# Substitutions in an antibody Fv against a thioredoxin family protein

The target was a thioredoxin family protein from Candidatus Methanofastidiosa, possibly a single domain of it.

Target sequence: MEFYGAECPTCKEMEKHLLKLKEVEGIEVTQFEVWHNSINQSIMMKYAKSRCMGVPFLFNKKNETFLCGLHDYESVKNWAKGVKE

Starting Fv, numbered sequentially along each chain: VH: QVQLVQSGAEVKKPGSSVKVSCKASGGSFSLYPTSWVRQAPGQGLEWMGGIALFLGATNYAQKFQGRVTITADESTSTAYMELSSLRSEDTAVYYCARSQRPLGADFHFAVWGQGTMVTVSS VL: QSVLTQPPSVSGAPGQRVTISCTGGNSNIEKIPSVHWYQQLPGAAPKLLIYGSSNRPSGVPDRFSGSQSGTSASLAITGLQADDEADYYCQSVDNVRQVAFFGGGTQLTVL

Here is the predicted structure of the unmutated complex.
């Protein structure tokens, strides 16, 4: 899952990483816009609690790993594949 | 149209603590991070820390880690900054500030409180 | 971690253009519009002039503009007026650590 703001510059850069992840690794991340969608705000509050202060935020429900803020592509790929530290 | 109103000026002795309040009006409180920024006389702006209440998240500048505690009360729409072990170097104007982006960590401070002068002297 | 360097002072005559630089070594500055600018008049709280390196809030005159190239951001003021005499701060964010930091400030003098 990715939580993002439509006008958020760091989220736009993260989008480039998610597009590359889909094209190269075949992994698709479900995205939730939170700057203009109150339902998605409530969803983000559930998963980002005590983990992050805001977007962009990546969360894996299967293993509860997360990325807070804009990370490079390799970090995003490792997170998506479940690679530990 | 959010306004931030801070508590009044304080005079403190070295070694004591101060707690400054920042009340938000005219908008949703809990979705917006509130930051604290101080300015010593004749000096620049210095970010101290911030709180995102609905996320239960706080972050502090390393310089203040261990001396600053930032809290919030949703029912009164009020953020608090407490600074302990006060020294004369902590004499400054303390501001609260807020962005206008919900759940955003871009920290563009669009709204500022009026400032609270804290004077630390014997 | 991140340091923003501003000139301590700049000056200009009325009607002229001045620029204030803000240089950081943080790689996040290099790739995204992330620098904010504030004006602080004597005795007042700071006021947001520019956010996201180039966006102007409602009510800020268009003679204030911002730009970013690489690790450097710039605030430009055209048609300089006596009332522009103030301190100016740039500010950025470490997005991963979720902390903010300010430049040292620039004192603008209108001659």
């Amino acid at each position: 899952m990715e939580f993002y703001g439509a006008e958020c510059p760091t989220c736009k850069e993260m989008e480039k990483h998610l597009l590359k992840l889909k094209e190269v690794e075949g992994i698709e991340v479900t995205q939730f816009e939170v700057w203009h969608n109150s339902i998605n705000q409530s969803i983000m509050m559930k998963y980002a609690k005590s983990r992050c202060m805001g977007v962009p935020f990546l969360f894996n429900k299967k293993n509860e790993t997360f990325l807070c803020g804009l990370h490079d592509y390799e970090s995003v790929k490792n997170w998506a594949k479940g690679v530990k530290e | 149209q959010v306004q931030l109103v801070q508590s009044g000026a304080e005079v403190k002795k070295p070694g004591s603590s101060v707690k400054v309040s920042c009340k938000a009006s005219g908008g949703s409180f809990s979705l917006y991070p509130t930051s604290w920024v101080r300015q010593a006389p004749g000096q620049g702006l210095e970010w101290m820390g911030g709180i995102a209440l609905f996320l239960g998240a706080t972050n502090y500048a390393q310089k203040f880690q261990g001396r600053v505690t930032i809290t919030a009360d949703e029912s009164t729409s009020t953020a608090y900054m407490e600074l302990s072990s006060l020294r004369s170097e902590d004499t400054a104007v303390y501001y609260c500030a807020r962005s206008q982006r919900p759940l955003g960590a871009d920290f563009h401070f669009a709204v500022w409180g009026q400032g609270t002068m804290v004077t630390v002297s014997s | 971690q991140s340091v923003l360097t501003q000139p301590p002072s700049v000056s200009g005559a009325p009607g002229q253009r001045v620029t204030i630089s803000c240089t950081g070594g943080n790689s996040n500055i290099e790739k995204i519009p992330s620098v904010h600018w504030y004006q602080q008049l004597p005795g007042a709280a700071p006021k947001l002039l520019i956010y996201g390196s180039s966006n102007r809030p409602s009510g800020v005159p268009d003679r204030f503009s911002g730009s970013q190239s690489g690790t450097s951001a710039s605030l430009a003021i055209t048609g300089l007026q006596a009332d522009d005499e103030a301190d100016y701060y740039c500010q950025s964010v470490d997005n991963v650590r979720q902390v903010a930091f300010f430049g040292g400030g620039t004192q603008l003098t209108v001659l």

All structures, and every verdict on whether binding rose, fell or held, were computed rather than measured.

## Design 1: heavy-chain G50R

Heavy-chain G50R underperformed the starting design in silico. The CDR-H2 glycine had only grazed target M53, and the arginine variant could not be placed reliably on the target. A long, charged side chain may have been hard to accommodate beside that hydrophobic methionine. The starting design remained the running best.

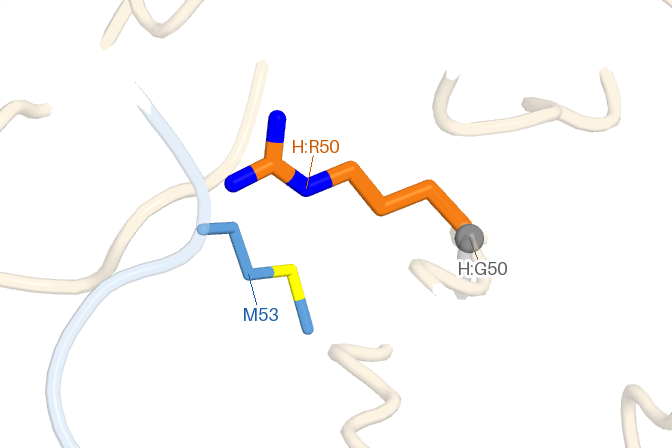
Heavy-chain G50R beside target M53, with the old side chain in gray, the new one in orange and target residues in blue. These views use one predicted model apiece and draw its polar contacts as dashes; only those that persist from model to model count as bonds in the text.

## Design 2: light-chain I32M

Light-chain I32M came out about level with the running best in silico. The CDR-L1 isoleucine had rested against target T10 and E13. Methionine offered a similarly hydrophobic but more flexible side chain, though the modelled pose was too uncertain to say what it touched. Isoleucine was kept.

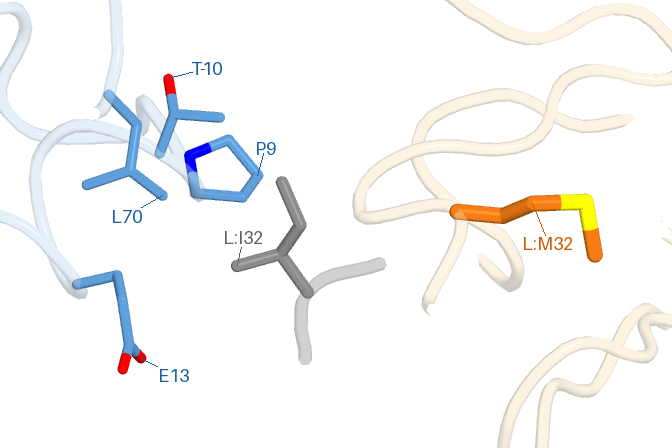
Light-chain I32M, laid onto the earlier design's pose, with target P9, T10, E13 and L70.

## Design 3: heavy-chain G104D

With heavy-chain G104D, the Fv outperformed the running best in silico. The CDR-H3 glycine had skimmed target W35, M53, G54 and V55, whereas aspartate packed against W35. Heavy-chain A105 also reached target M53, while light-chain I32 left target T10 and E13, and light-chain P33 left target P9.

The aspartate showed no salt bridge, so the benefit may have come from added surface against the tryptophan or from a less flexible loop. This design became the running best.

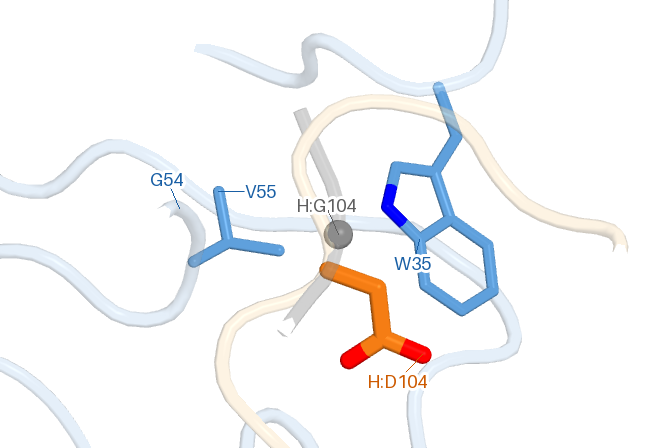
Heavy-chain G104D with target W35, G54 and V55.

## Design 4: heavy-chain D106L

Heavy-chain D106L underperformed in silico and was dropped. Aspartate and leucine both lay against target T10 from CDR-H3, so the visible losses were elsewhere. Heavy-chain L55 parted from target M45, heavy-chain A105 left target M53, and light-chain Q98 lost its hydrogen bond to the M53 backbone. Removing the charge may have altered how the loop seated the Fv.

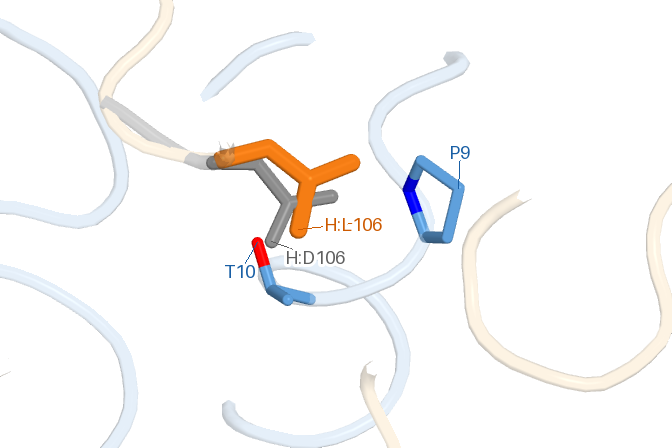
Heavy-chain D106L with target P9 and T10.

## Design 5: heavy-chain I51V and L103Y

Together, heavy-chain I51V and L103Y underperformed the running best by a wide margin in silico. I51 in CDR-H2 had been at the fringe of target M53. L103 in CDR-H3 had been more engaged, packing against target V34 and Q41 and forming a backbone hydrogen bond with target V55.

The variant gave no dependable pose. Tyrosine may have been too bulky for the leucine's site, but the effects of the substitutions could not be separated. Neither was kept.

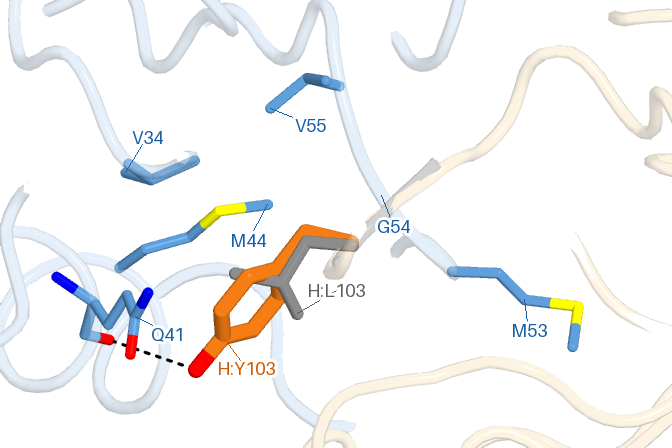
Heavy-chain L103Y with target V34, Q41, M44, M53, G54 and V55.

## Design 6: light-chain I32V

Light-chain I32V made little difference in silico. In the running best, this isoleucine now lay against target L70 and D72. The shorter valine touched L70 and H71 instead, and light-chain Q98 stopped packing against target M53. Together with I32M, this suggested a position tolerant of different hydrophobic shapes. The running best was unchanged.

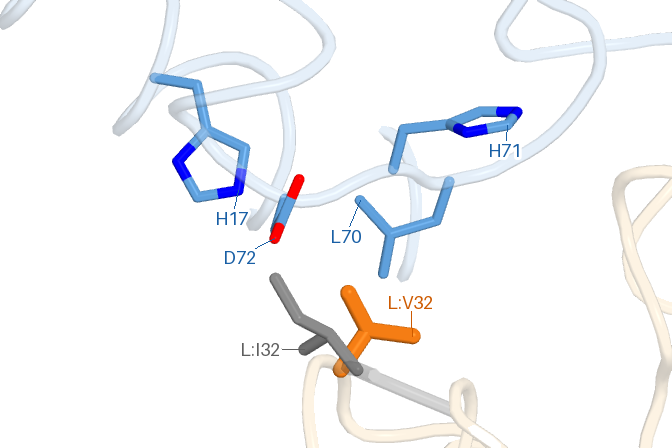
Light-chain I32V with target H17, L70, H71 and D72.

## Design 7: heavy-chain A57M

Heavy-chain A57M outperformed the running best in silico and replaced it. The CDR-H2 alanine had scarcely reached target C52 and M53, whereas methionine lay along the target loop of S50, R51, C52 and M53. Its long, flexible side chain probably covered surface that a methyl group could not.

Heavy-chain P33 gained contact with target M53, as did light-chain P33 with target L70. In exchange, heavy-chain P102, L103 and A105 stopped packing against target W35, V34 and M53, respectively.

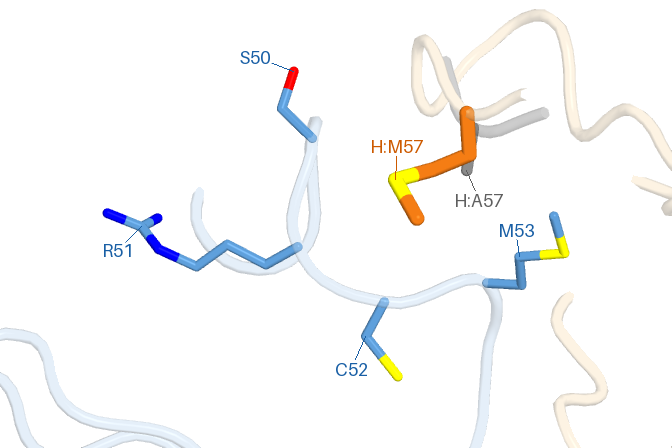
Heavy-chain A57M with target S50, R51, C52 and M53.

## Design 8: heavy-chain R101K

In silico, heavy-chain R101K roughly matched the running best. The CDR-H3 arginine had packed against target W35 and formed a salt bridge with target E7. Lysine kept the tryptophan contact without the bridge, and heavy-chain P102 packed against W35 again. The bridge therefore seemed dispensable, or its loss was offset. Arginine stayed.

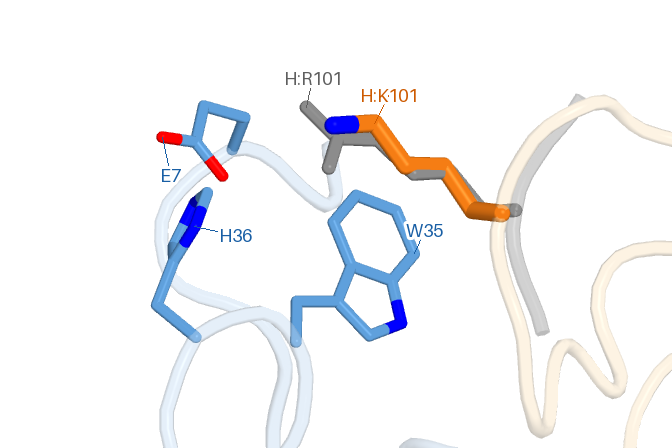
Heavy-chain R101K with target E7, W35 and H36.

## Design 9: heavy-chain P33K and light-chain S34G

The pairing of heavy-chain P33K with light-chain S34G underperformed in silico. In CDR-H1, lysine touched target M53 as proline had. In CDR-L1, glycine gave up the serine's faint contact with target T10. Heavy-chain D106 picked up T10, but heavy-chain F107 came away from M53.

A charge beside the methionine could have been costly, as could greater flexibility in either loop. Neither substitution was tested alone, and both were discarded.

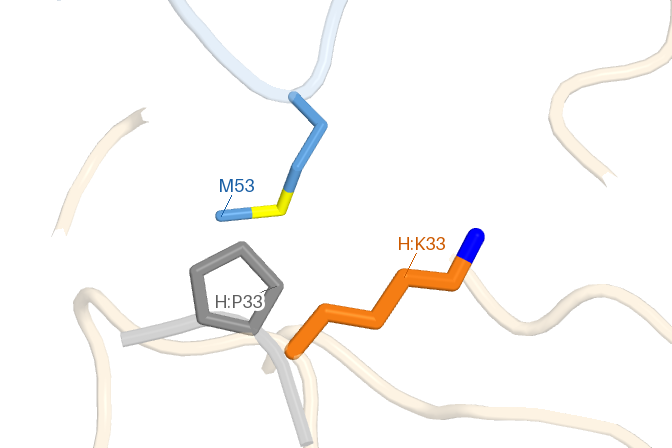
Heavy-chain P33K with target M53.

## Design 10: heavy-chain A52L and G56E

Heavy-chain A52L and G56E, both in CDR-H2, greatly outperformed the running best in silico. Leucine kept the alanine's contact with target M53 while offering more hydrophobic surface. Where glycine had brushed target S50, glutamate packed against target K49, formed a salt bridge with it and took part in a backbone hydrogen bond to S50.

Heavy-chain F54 also reached target Q41, heavy-chain D106 touched target T10, and the backbone of heavy-chain D104 hydrogen-bonded to that of target M53. Losses included heavy-chain N59 against M53, light-chain Y51 against target P9, and the bridge from heavy-chain R101 to target E7. Charge pairing and fuller packing could both have helped, and both substitutions were carried into the new running best.

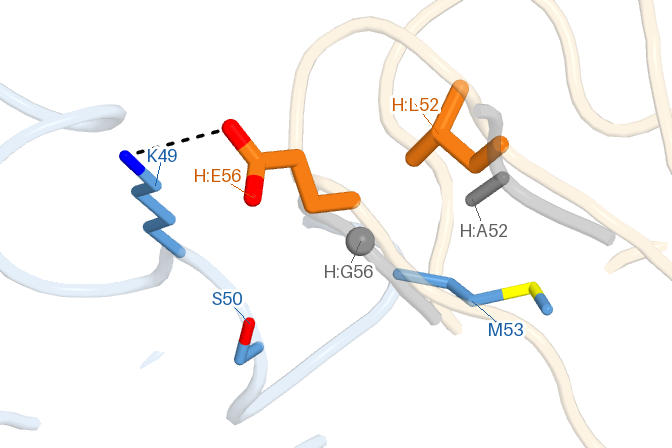
Heavy-chain G56E and A52L with target K49, S50 and M53.

## Design 11: light-chain N55S

Light-chain N55S underperformed in silico, leaving the running best in place. The CDR-L2 asparagine had been marginally in touch with target P9, and serine made no lasting contact. Heavy-chain P33 and D104 also lost their packing and backbone hydrogen bond, respectively, with target M53. The small local change did not readily explain these more distant losses.

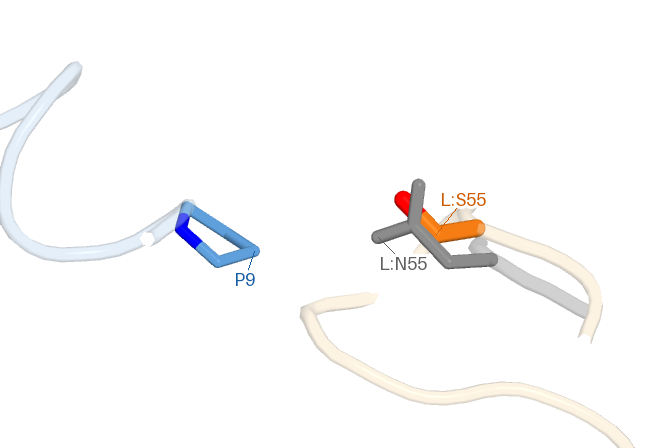
Light-chain N55S with target P9.

## Design 12: heavy-chain L103Q

On its own, heavy-chain L103Q underperformed heavily in silico and was set aside. Glutamine preserved the backbone hydrogen bond with target V55 but not the leucine's packing against target Q41. Heavy-chain P33 and D104 disengaged from target M53, and heavy-chain E56 lost its bond to target S50. Renewed contacts from heavy-chain N59 to M53 and light-chain Y51 to target P9 did not compensate.

A polar amide probably suited this site poorly, given the nearby target V34 and M44. Keeping the backbone bond was not enough.

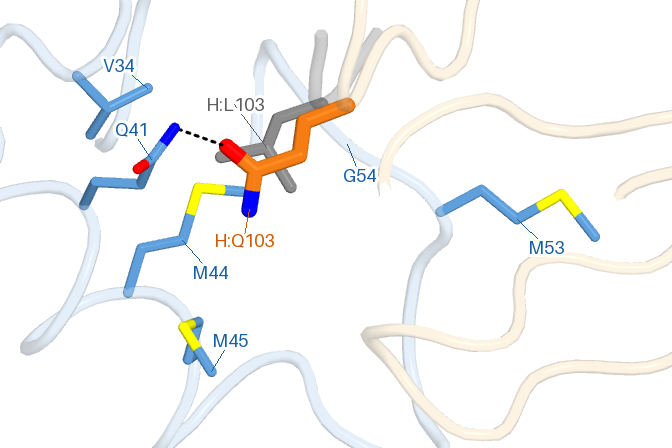
Heavy-chain L103Q with target V34, Q41, M44, M45, M53 and G54.

## Design 13: light-chain V96Y

Light-chain V96Y performed on a par with the running best in silico. The CDR-L3 valine had hardly met target H71, while tyrosine packed against it. The added contact brought no clear predicted gain, perhaps because it lay at the edge of the interface. Valine was retained.

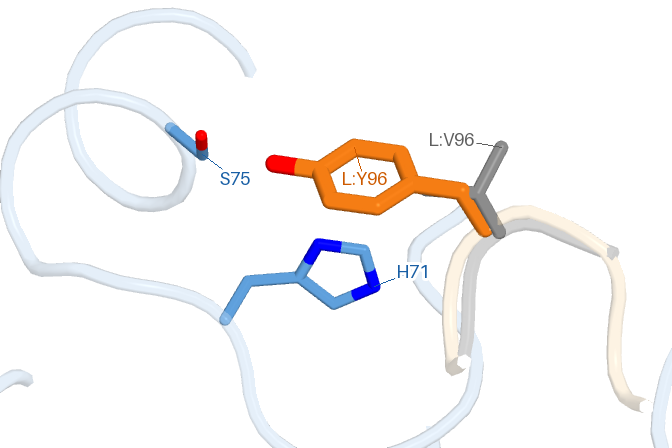
Light-chain V96Y with target H71 and S75.

## Design 14: heavy-chain M57S and L103V

Combining heavy-chain M57S and L103V gave a design that underperformed in silico. Serine hydrogen-bonded to the backbone of target C52 and still touched M53, but surrendered the methionine's packing along S50, R51 and C52. Valine kept the backbone bond with target V55, added one to W35, and packed against M44 and G54 instead of Q41. Heavy-chain P33 lost target M53.

The new hydrogen bonds apparently did not repay the changed packing, though either shortened side chain could have been responsible. Neither was adopted.

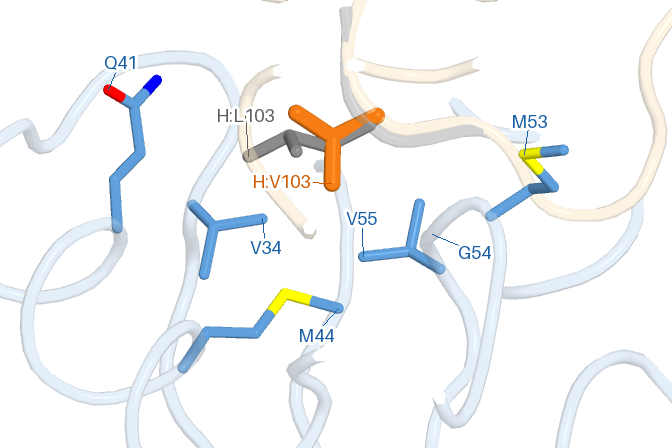
Heavy-chain L103V with target V34, Q41, M44, M53, G54 and V55.

## Design 15: heavy-chain L55Y and D106A

Heavy-chain L55Y with D106A underperformed by a large margin in silico. The CDR-H2 leucine had bridged the target's helical M45 and A48 and loop residue M53, with a backbone hydrogen bond to S50. Tyrosine packed against M44, M45 and A48 and hydrogen-bonded to the Q41 and M45 backbones, but lost M53 and S50. Alanine at 106 merely grazed target T10, where aspartate had packed, and V55.

Heavy-chain F54 left target Q41, and heavy-chain E56 lost its packing on target K49 and its bond to S50. Heavy-chain R101 regained target E7, and light-chain Y51 regained target P9. The ring may have displaced CDR-H2, but D106L had already hinted that losing the aspartate carried a cost. The pair was not kept.

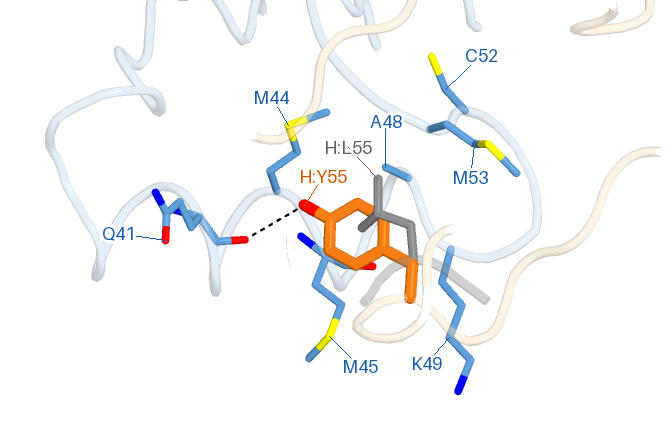
Heavy-chain L55Y with target Q41, M44, M45, A48, K49, C52 and M53.

## Design 16: heavy-chain L31W and L55F

The running best outperformed the variant carrying heavy-chain L31W and L55F in silico. In CDR-H1, a leucine just touching target Q41 became a tryptophan packed against M45. Phenylalanine at 55 kept target M45, A48 and the S50 backbone bond but, like tyrosine, traded M53 for M44.

Heavy-chain L103 gained a backbone bond to target W35, while heavy-chain F54 lost target Q41, and heavy-chain E56 and D104 lost their bonds to target S50 and M53. The rings may have crowded the helix, although neither was tested alone. Both leucines stayed.

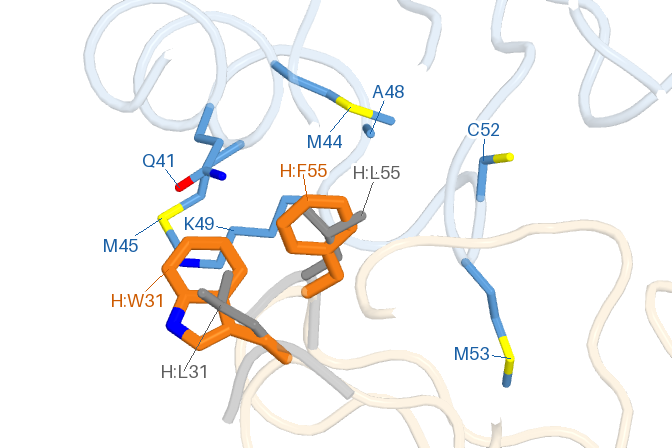
Heavy-chain L55F and L31W with target Q41, M44, M45, A48, K49, C52 and M53.

## Design 17: heavy-chain E56G

Heavy-chain E56G, a return to the starting residue, underperformed in silico. Glycine lost the packing and salt bridge with target K49 and the hydrogen bond to S50, which it only brushed. Heavy-chain P33 and D104 also let go of target M53. Contacts gained by heavy-chain L55, N59 and R101, with target K49, M53 and E7 respectively, did not make up the difference.

Because heavy-chain L52 remained, this showed that the glutamate itself contributed to the predicted binding, plausibly through charge pairing. E56 was kept.

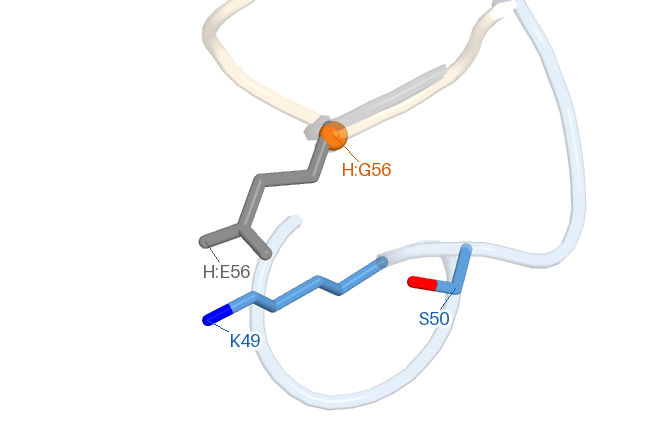
Heavy-chain E56G with target K49 and S50.

## The overall best design

Design 10 was the overall best, carrying heavy-chain G104D, A57M, A52L and G56E with an unchanged light chain. It far outperformed the starting design in silico, and its interface was predicted with confidence.

Final sequence: VH: QVQLVQSGAEVKKPGSSVKVSCKASGGSFSLYPTSWVRQAPGQGLEWMGGILLFLEMTNYAQKFQGRVTITADESTSTAYMELSSLRSEDTAVYYCARSQRPLDADFHFAVWGQGTMVTVSS VL: QSVLTQPPSVSGAPGQRVTISCTGGNSNIEKIPSVHWYQQLPGAAPKLLIYGSSNRPSGVPDRFSGSQSGTSASLAITGLQADDEADYYCQSVDNVRQVAFFGGGTQLTVL

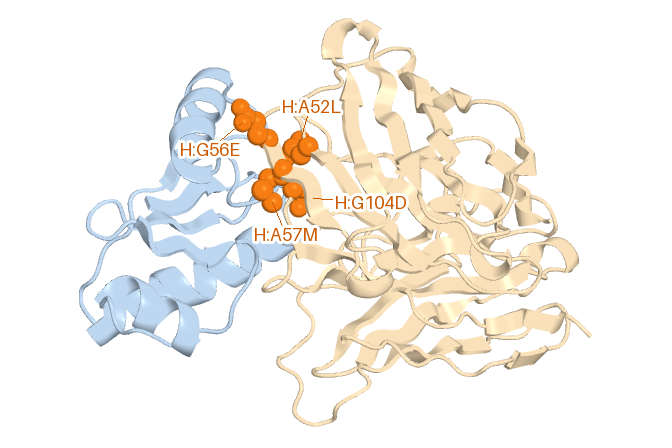
The whole final complex, with the target in pale blue, the binder in pale orange and side chains that differ from the start as orange spheres.

## What the predictions favored against this target

The predictions favored hydrophobic cover around target M53, supplied by heavy-chain P33, L52, L55, M57 and F107. They preferred a long, flexible side chain at heavy-chain 57 along target S50 to M53, and glutamate at heavy-chain 56 facing target K49. Heavy-chain F54 and L55 covered the helix around target M45.

In CDR-H3, the preferred residues were leucine at 103 against target Q41, aspartate at 104 against target W35, and aspartate at 106 beside target T10. Backbone hydrogen bonds to target W35, M53 and V55 accompanied this packing. Light-chain P33, N95 and Q98 held the flank around target C68 to H71, while light-chain 32 and 96 tolerated the alternatives tried and heavy-chain 101 accepted lysine.

The predictions argued most strongly against replacing heavy-chain L103, particularly with polar glutamine. They also disfavored arginine at heavy-chain 50, leucine at heavy-chain 106, glycine at heavy-chain 56 and serine at light-chain 55. Aromatic rings at heavy-chain 55 and lysine at heavy-chain 33 looked unfavorable too, though that evidence came only from paired substitutions.